Side-chain changes in a minibinder against a bacterial DUF2630 family protein

The target is a bacterial DUF2630 family protein, or possibly one domain of it: MITSDQELQVTQERIAEFHRWLTQIRQTARSEEFDAVAGSYRLEIERMQADVLDYLLRPLPTSRHRQPA

The starting design is a 92-residue minibinder: MEEEEEEGLTRAERRRARRRLRAYRKALRVSLKRLEEEEEDDEEKRELIREIRRALRTVERALRNGASPEEVREIRAEVGYIDKKFIQYIAQ

Co-folded model of the target and the binder:
């Protein structure tokens, strides 16, 4: 899903935005309302975090296993 | 697997989509209940209730009939918009 460093940065920024939104929801909603609303945000964050890890953990090209001195 | 890999969805992808749709339905139902409990009768509330009821019909139809990945993404965006308006409304 993520195919570039720019997409990585956008995704990381989106995750941070959702964290801030969850903080706001916690301060405003009743307990059962928070549980219901936060559940959908949890699913979105988990997907985005998996995409970030998949990108960051991709194998390096073999041409980079050694640097010329 | 019953019929086929019609829309290019795997079994795992369909299970994830259903989990998301059920989470959206739960959030929409809770928001609707809260707004209906409020005695205030203003245009912002009435419009939000209409938007929630429309989104619920869409989510429930998607749960019955299945949804493409694009439809699930559209529903996600609509639910996110509604959630934001709901929280802003009750925080007045």
């Amino acid at each position: 899903m993520i195919t570039s460093d720019q997409e990585l940065q956008v995704t990381q920024e989106r995750i941070a935005e959702f964290h801030r939104w969850l903080t706001q929801i916690r301060q405003t909603a009743r307990s059962e309302e928070f549980d219901a609303v936060a559940g959908s945000y949890r699913l979105e964050i988990e997907r985005m975090q998996a995409d970030v890890l998949d990108y960051l953990l991709r194998p390096l090209p073999t041409s980079r296993h050694r640097q010329p001195a | 697997m019953e019929e086929e890999e019609e829309e290019g969805l795997t079994r795992a992808e369909r299970r994830r989509a259903r989990r998301r749709l059920r989470a959206y339905r739960k959030a929409l139902r809770v928001s609707l209940k809260r707004l209906e409990e409020e005695e205030e009768d203003d245009e912002e509330k009435r419009e939000l209730i209409r938007e929630i009821r429309r989104a619920l019909r869409t989510v429930e139809r998607a749960l019955r009939n299945g949804a493409s990945p694009e439809e699930v993404r559209e529903i996600r965006a609509e639910v996110g918009y509604i959630d934001k308006k709901f929280i802003q409304y009750i925080a007045q």

All structures and binding effects described here come from computed predictions, and none was measured.

The first variant, R20F+Y24Q+D83E+K84F, had much lower predicted affinity than the starting design. In the binder's first helix, Arg20 had rested against target Leu43, close to the like charge of target Arg47, while Tyr24 lay on target Ser40 and hydrogen bonded to Glu44. In the binder's third helix, Asp83 had touched target Val37 and Tyr41, and Lys84 had leaned on target Trp21. The variant could not be placed reliably on the target, so its new contacts were unknown, and none of the four changes could be singled out.

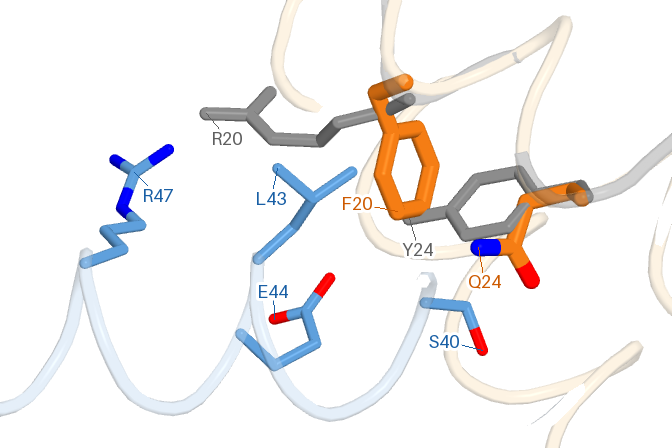
R20F and Y24Q, overlaid on the earlier design's pose near target Ser40, Leu43, Glu44 and Arg47, with old side chains in gray, new ones in orange and target residues in blue. Dashes in these pictures mark polar contacts in a single prediction; the text counts only contacts that most of the models share.

E37R, in the first helix, lowered predicted affinity sharply. Binder Glu37 had formed a salt bridge with Arg30, in a loop of the target. No dependable binding geometry emerged with arginine there. The likely explanation is that reversing the charge both removed an attraction and set two positive groups against each other.

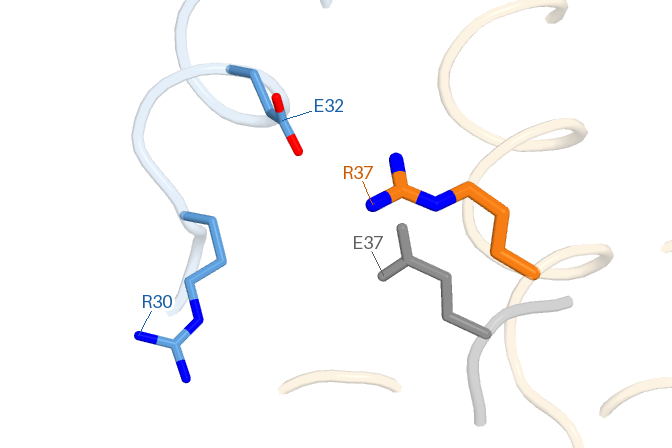
E37R with target Arg30 and Glu32.

With A23T, predicted affinity was about the same. Ala23, in the binder's first helix, had sat against target Ser40, whereas threonine only grazed Ala36, Ser40 and Leu43. There seemed to be room for a small branched side chain, but no benefit from it, and alanine stayed.

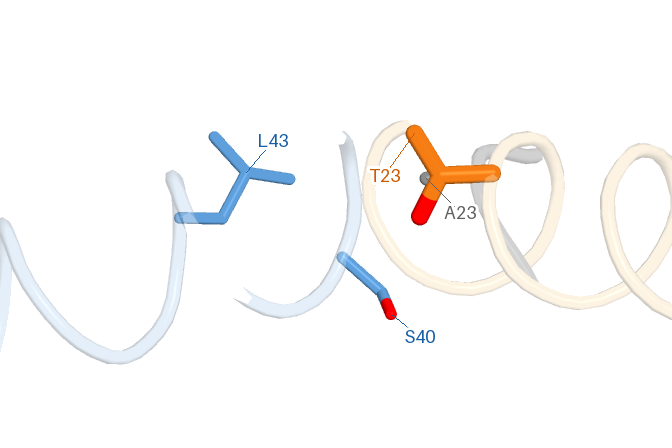
A23T beside target Ser40 and Leu43.

Predicted affinity was lower for K26Y+I87L. Binder Lys26, in the first helix, had lain against target Ala36, and Ile87, in the third, had nestled among target Trp21, Ile25 and Thr28. The variant's position on the target was uncertain. A rigid ring may have fitted less well than the flexible lysine, or leucine's different branching may have disturbed the hydrophobic packing, but the two effects could not be separated.

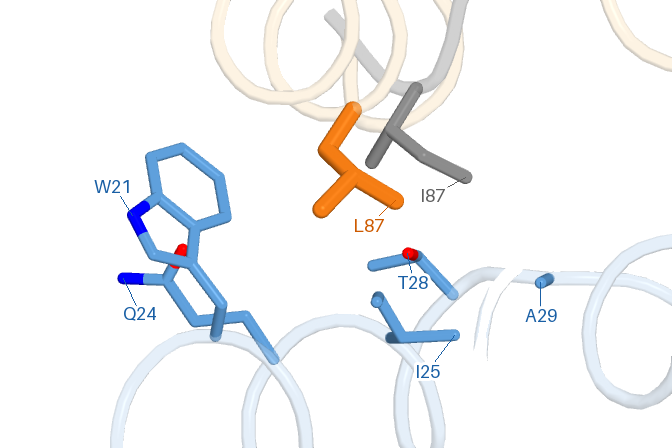
I87L among target Trp21, Gln24, Ile25, Thr28 and Ala29.

A23K gave lower predicted affinity. The contact between binder Ala23 and target Ser40 was given up, and no trustworthy model of the complex showed what replaced it. Since threonine had been tolerated, a reasonable inference is that this spot accepts small residues more readily than a long, charged one.

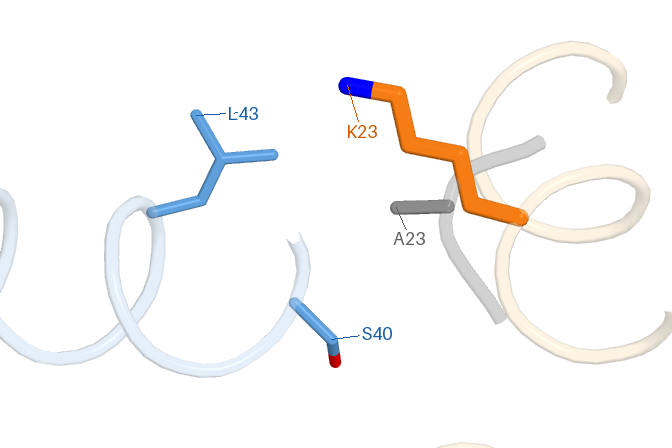
A23K beside target Ser40 and Leu43.

I87Y left predicted affinity essentially unchanged. Like the isoleucine, the binder's new tyrosine touched target Ile25 and Thr28, but it traded the contact with Trp21 for one with Ala29. The patch apparently could take a ring, with the gain and loss roughly cancelling. Ile87 was retained.

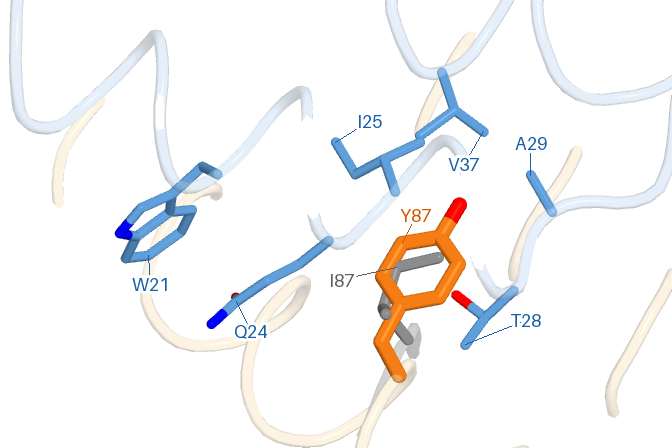
I87Y with target Trp21, Gln24, Ile25, Thr28, Ala29 and Val37.

For K26F+R76P, predicted affinity came out lower. The changes removed binder Lys26 from target Ala36 and binder Arg76 from target Glu44, and the resulting complex was poorly defined. Proline lacks a backbone NH and tends to disrupt helices, so it was a plausible liability in the third helix. Both variants with a ring at position 26 had also lost ground, although each carried a second change.

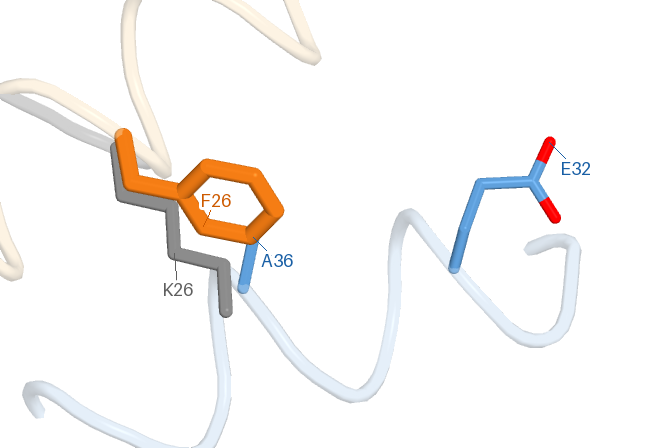
K26F, overlaid on the earlier design's pose, near target Glu32 and Ala36.

F86H brought a large drop in predicted affinity. Phe86, in the binder's third helix, had only brushed target Glu33, and the histidine variant found no convincing placement. So faint a contact did not explain the size of the loss. Perhaps a large hydrophobic ring was needed to support the binder's own packing or to shield the interface, jobs that the smaller, more polar histidine would do poorly.

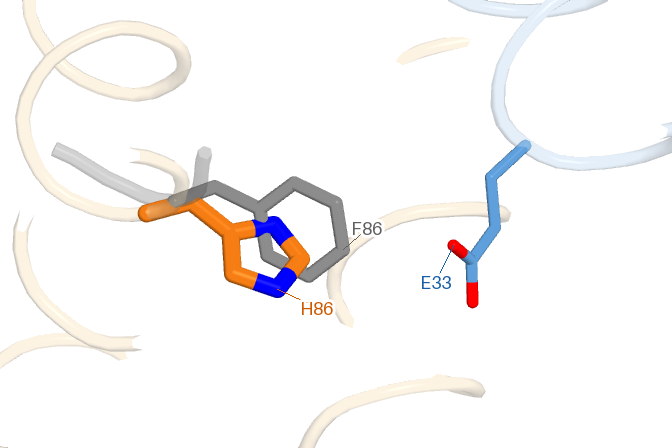
F86H, overlaid on the earlier design's pose, near target Glu33.

Predicted affinity was much lower with R34A+A91I. Binder Arg34, in the first helix, had formed a salt bridge with target Glu33 and packed against both it and Arg30, despite sharing the latter's charge. Binder Ala91, at the end of the third helix, had scarcely reached target Thr28. The variant's contacts could not be established. Losing the salt bridge was a natural suspect, though the added bulk at position 91 may have contributed.

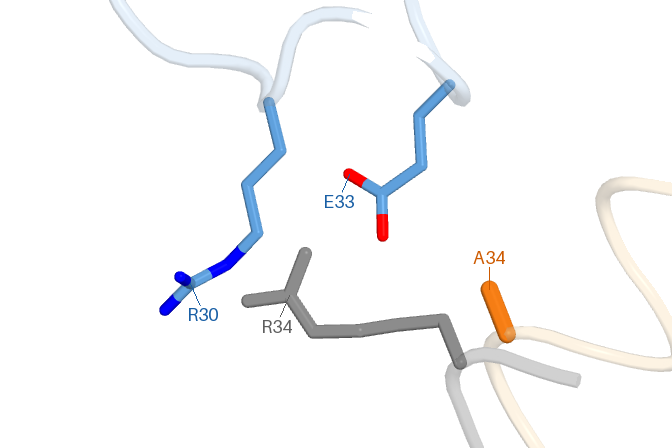
R34A with target Arg30 and Glu33.

K84Y+I90L also had lower predicted affinity. Both positions lay in the binder's third helix, with Lys84 against target Trp21 and Ile90 against target Thr28. A tyrosine next to a tryptophan can pack well, and leucine is chemically close to isoleucine, yet the pair produced no well-determined complex. The contacts gave no clear reason, and the starting sequence remained the best design so far.

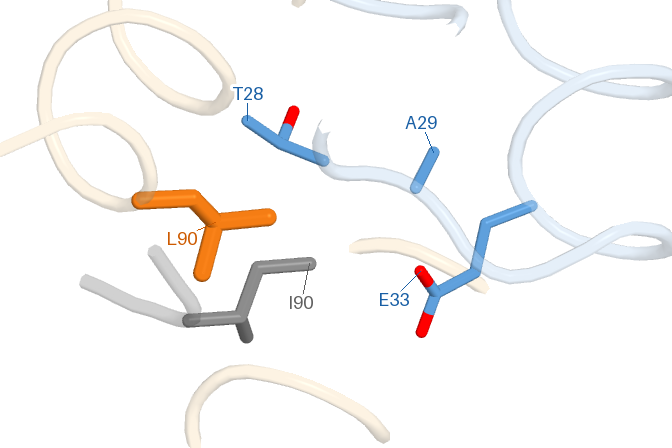
I90L near target Thr28, Ala29 and Glu33.

F86W raised predicted affinity. Where the binder's phenylalanine had made only glancing contact with target Glu33, tryptophan rested firmly against it. Elsewhere, binder Asp83 gained a contact with target Trp21, and binder Arg76 moved near the like charge of target Arg14. Read alongside the histidine result, this suggested that position 86 rewards a broad, largely hydrophobic ring that fills the gap to the target. The change was carried forward.

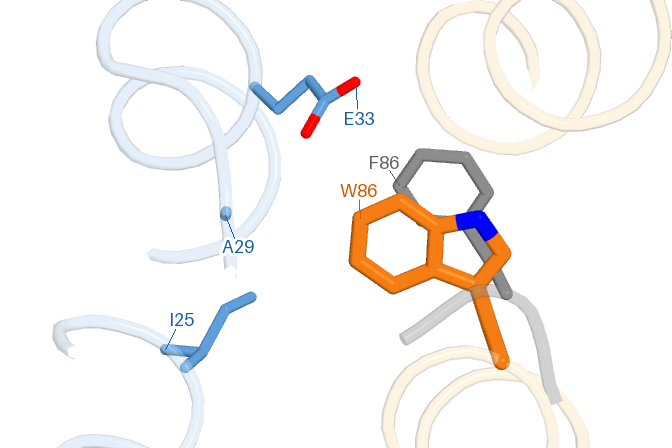
F86W with target Ile25, Ala29 and Glu33.

Adding R19K+G80N made predicted affinity higher again. Binder Arg19, in the first helix, had just skimmed target Leu43, and the lysine had no consistent partner. In the third helix, Gly80 had hardly reached target Tyr41, but asparagine packed against that ring and hydrogen bonded to both Tyr41 and Glu44. Binder Trp86 also picked up target Val37, while binder Tyr24 lost its hydrogen bond to Glu44. An amide can both donate and accept hydrogen bonds, which makes Asn80 the likelier source of the gain, although it was never tried alone. This variant became the best design so far.

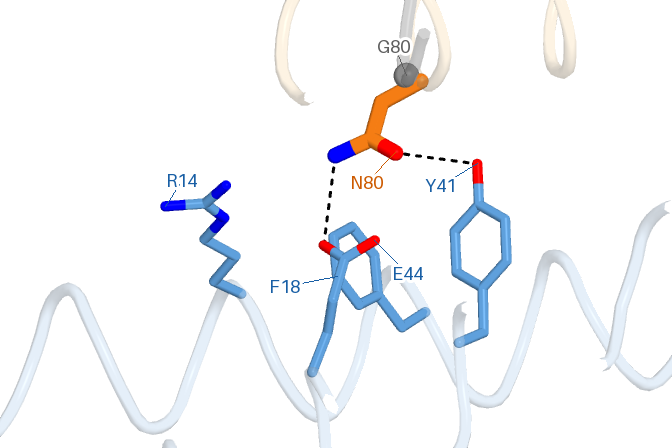
G80N with target Arg14, Phe18, Tyr41 and Glu44.

On that background, R20T+Y24F+D83L+K85R gave much higher predicted affinity. Binder Arg20 by then had no stable contact, and threonine lightly touched target Leu43 and Glu44. Binder Tyr24 had been only loosely against target Ser40 and Glu44, whereas phenylalanine packed on Glu44. Binder Asp83 had touched target Trp21 and Tyr41, with a backbone hydrogen bond to the former and another hydrogen bond to the latter; leucine kept just the packing on Tyr41. Neither lysine nor arginine at binder position 85 engaged the target consistently.

Around those changes, binder Lys19, Ala23 and Arg76 settled against target Leu43, Ser40 and Arg47, respectively, while Trp86 lost a contact with target Ile25. Burying a carboxylate beside aromatic rings is costly, so leucine may have suited position 83 better even without the hydrogen bonds. The tyrosine hydroxyl at position 24, having lost its partner, may likewise have been dispensable. No single change could be credited, and all four were kept.

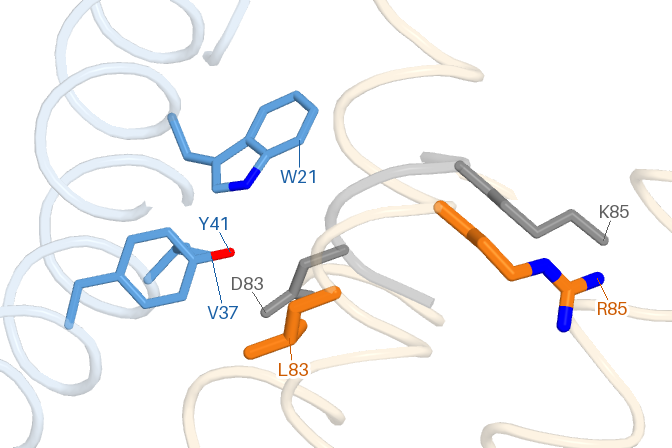
D83L and K85R with target Trp21, Val37 and Tyr41.

I90E made little difference to predicted affinity relative to this new best design so far. Binder Ile90 had packed against target Thr28, and glutamate kept only a marginal contact. Near the end of the helix, a charged group could probably remain in solvent, and the packing seemed to be worth little. Isoleucine stayed.

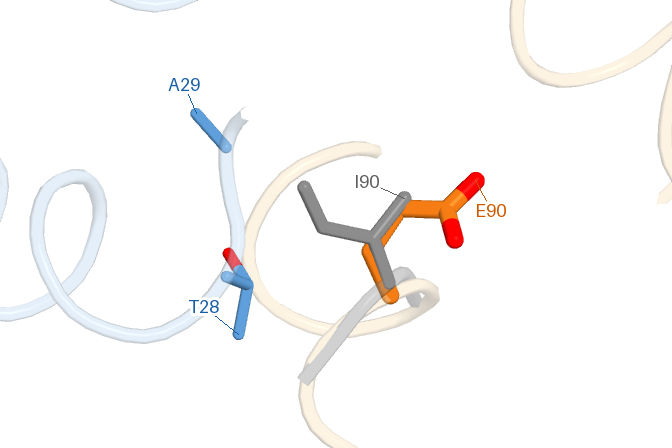
I90E near target Thr28 and Ala29.

With I90Y, predicted affinity was lower. The binder's tyrosine still lay against target Thr28, and binder Arg34 even gained a hydrogen bond to that residue's backbone, so the contacts did not account for the decline. Given that glutamate was tolerated, the ring's bulk or shape may have been the difficulty.

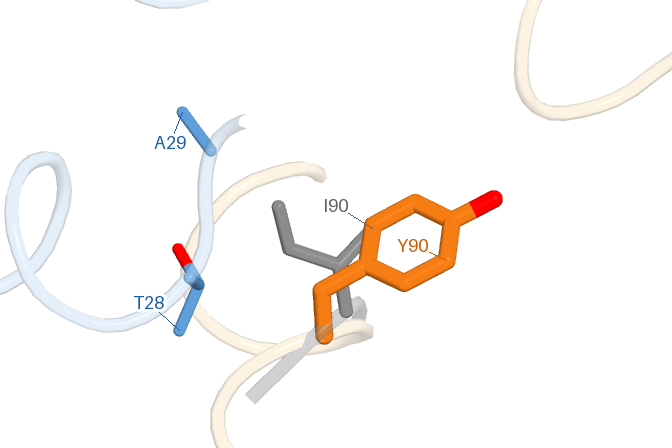
I90Y near target Thr28 and Ala29.

R76N+L83W lowered predicted affinity greatly. Binder Arg76 had packed against target Glu44 and Arg47, forming a salt bridge with Glu44 despite the nearby like charge; asparagine offered only a hydrogen bond to Glu44. At binder position 83, tryptophan extended leucine's Tyr41 contact to target Val37 and Ser40, hydrogen bonding to the serine. The first helix's contacts shifted too: Ala23 left target Ser40, Phe24 moved from Glu44 to Ser40, and Ala27 gained Ala36. The large ring may have crowded the interface, the lost salt bridge may have mattered, or both. Extra contacts at one position did not mean a better design.

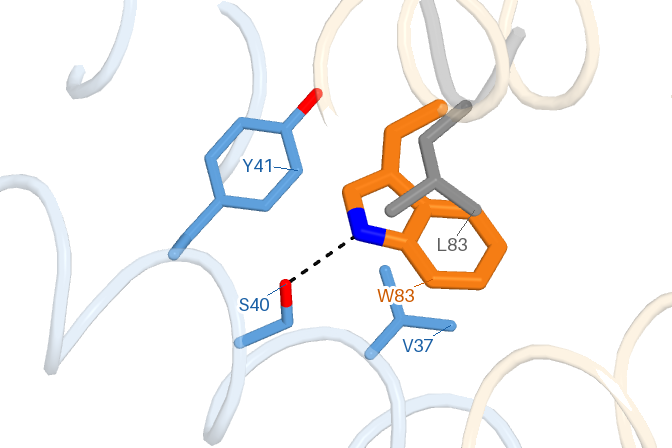
L83W with target Val37, Ser40 and Tyr41.

The best design overall carried R19K+R20T+Y24F+G80N+D83L+K85R+F86W, with a confidently modelled interface and much higher predicted affinity than the start. Its sequence was: MEEEEEEGLTRAERRRARKTLRAFRKALRVSLKRLEEEEEDDEEKRELIREIRRALRTVERALRNGASPEEVREIRAEVNYILKRWIQYIAQ

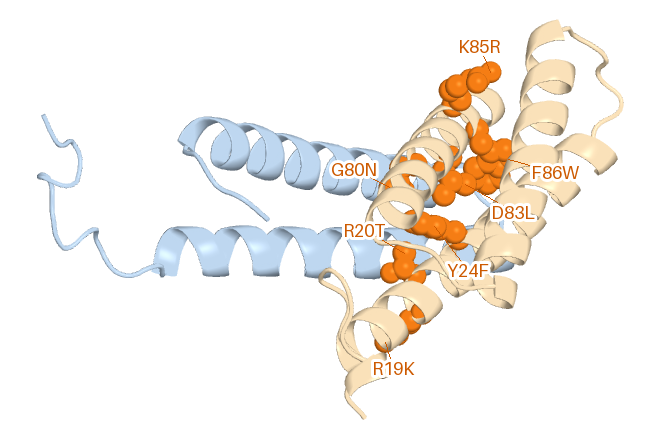
The whole final complex, with the target in pale blue, the binder in pale orange and side chains that differ from the start as orange spheres.

For this target, the predictions favor a binder that pairs charges around a closely packed center. Binder Glu37 should stay acidic opposite target Arg30, and Arg34 and Arg76 are probably worth keeping opposite target Glu33 and Glu44. On the first helix, small residues at 23 and 27 fit against target Ser40 and Val37, with Lys26 and Val30 covering Ala36. On the third, they favor tryptophan at 86 against target Glu33 and Val37, and isoleucine or tyrosine at 87 on the patch around target Ile25, with Lys84 beside Trp21. Asn80, which ended up against target Phe18 and hydrogen bonded to Glu44, Leu83 on Tyr41 and Phe24 on Glu44 were favored as parts of combinations.

The predictions argue against arginine at binder position 37, lysine at 23, histidine at 86 and tyrosine at 90. Because they were tried only alongside other changes, the case is less certain against rings at 26 and 84, tryptophan at 83, proline at 76, and shortening either Arg34 or Arg76.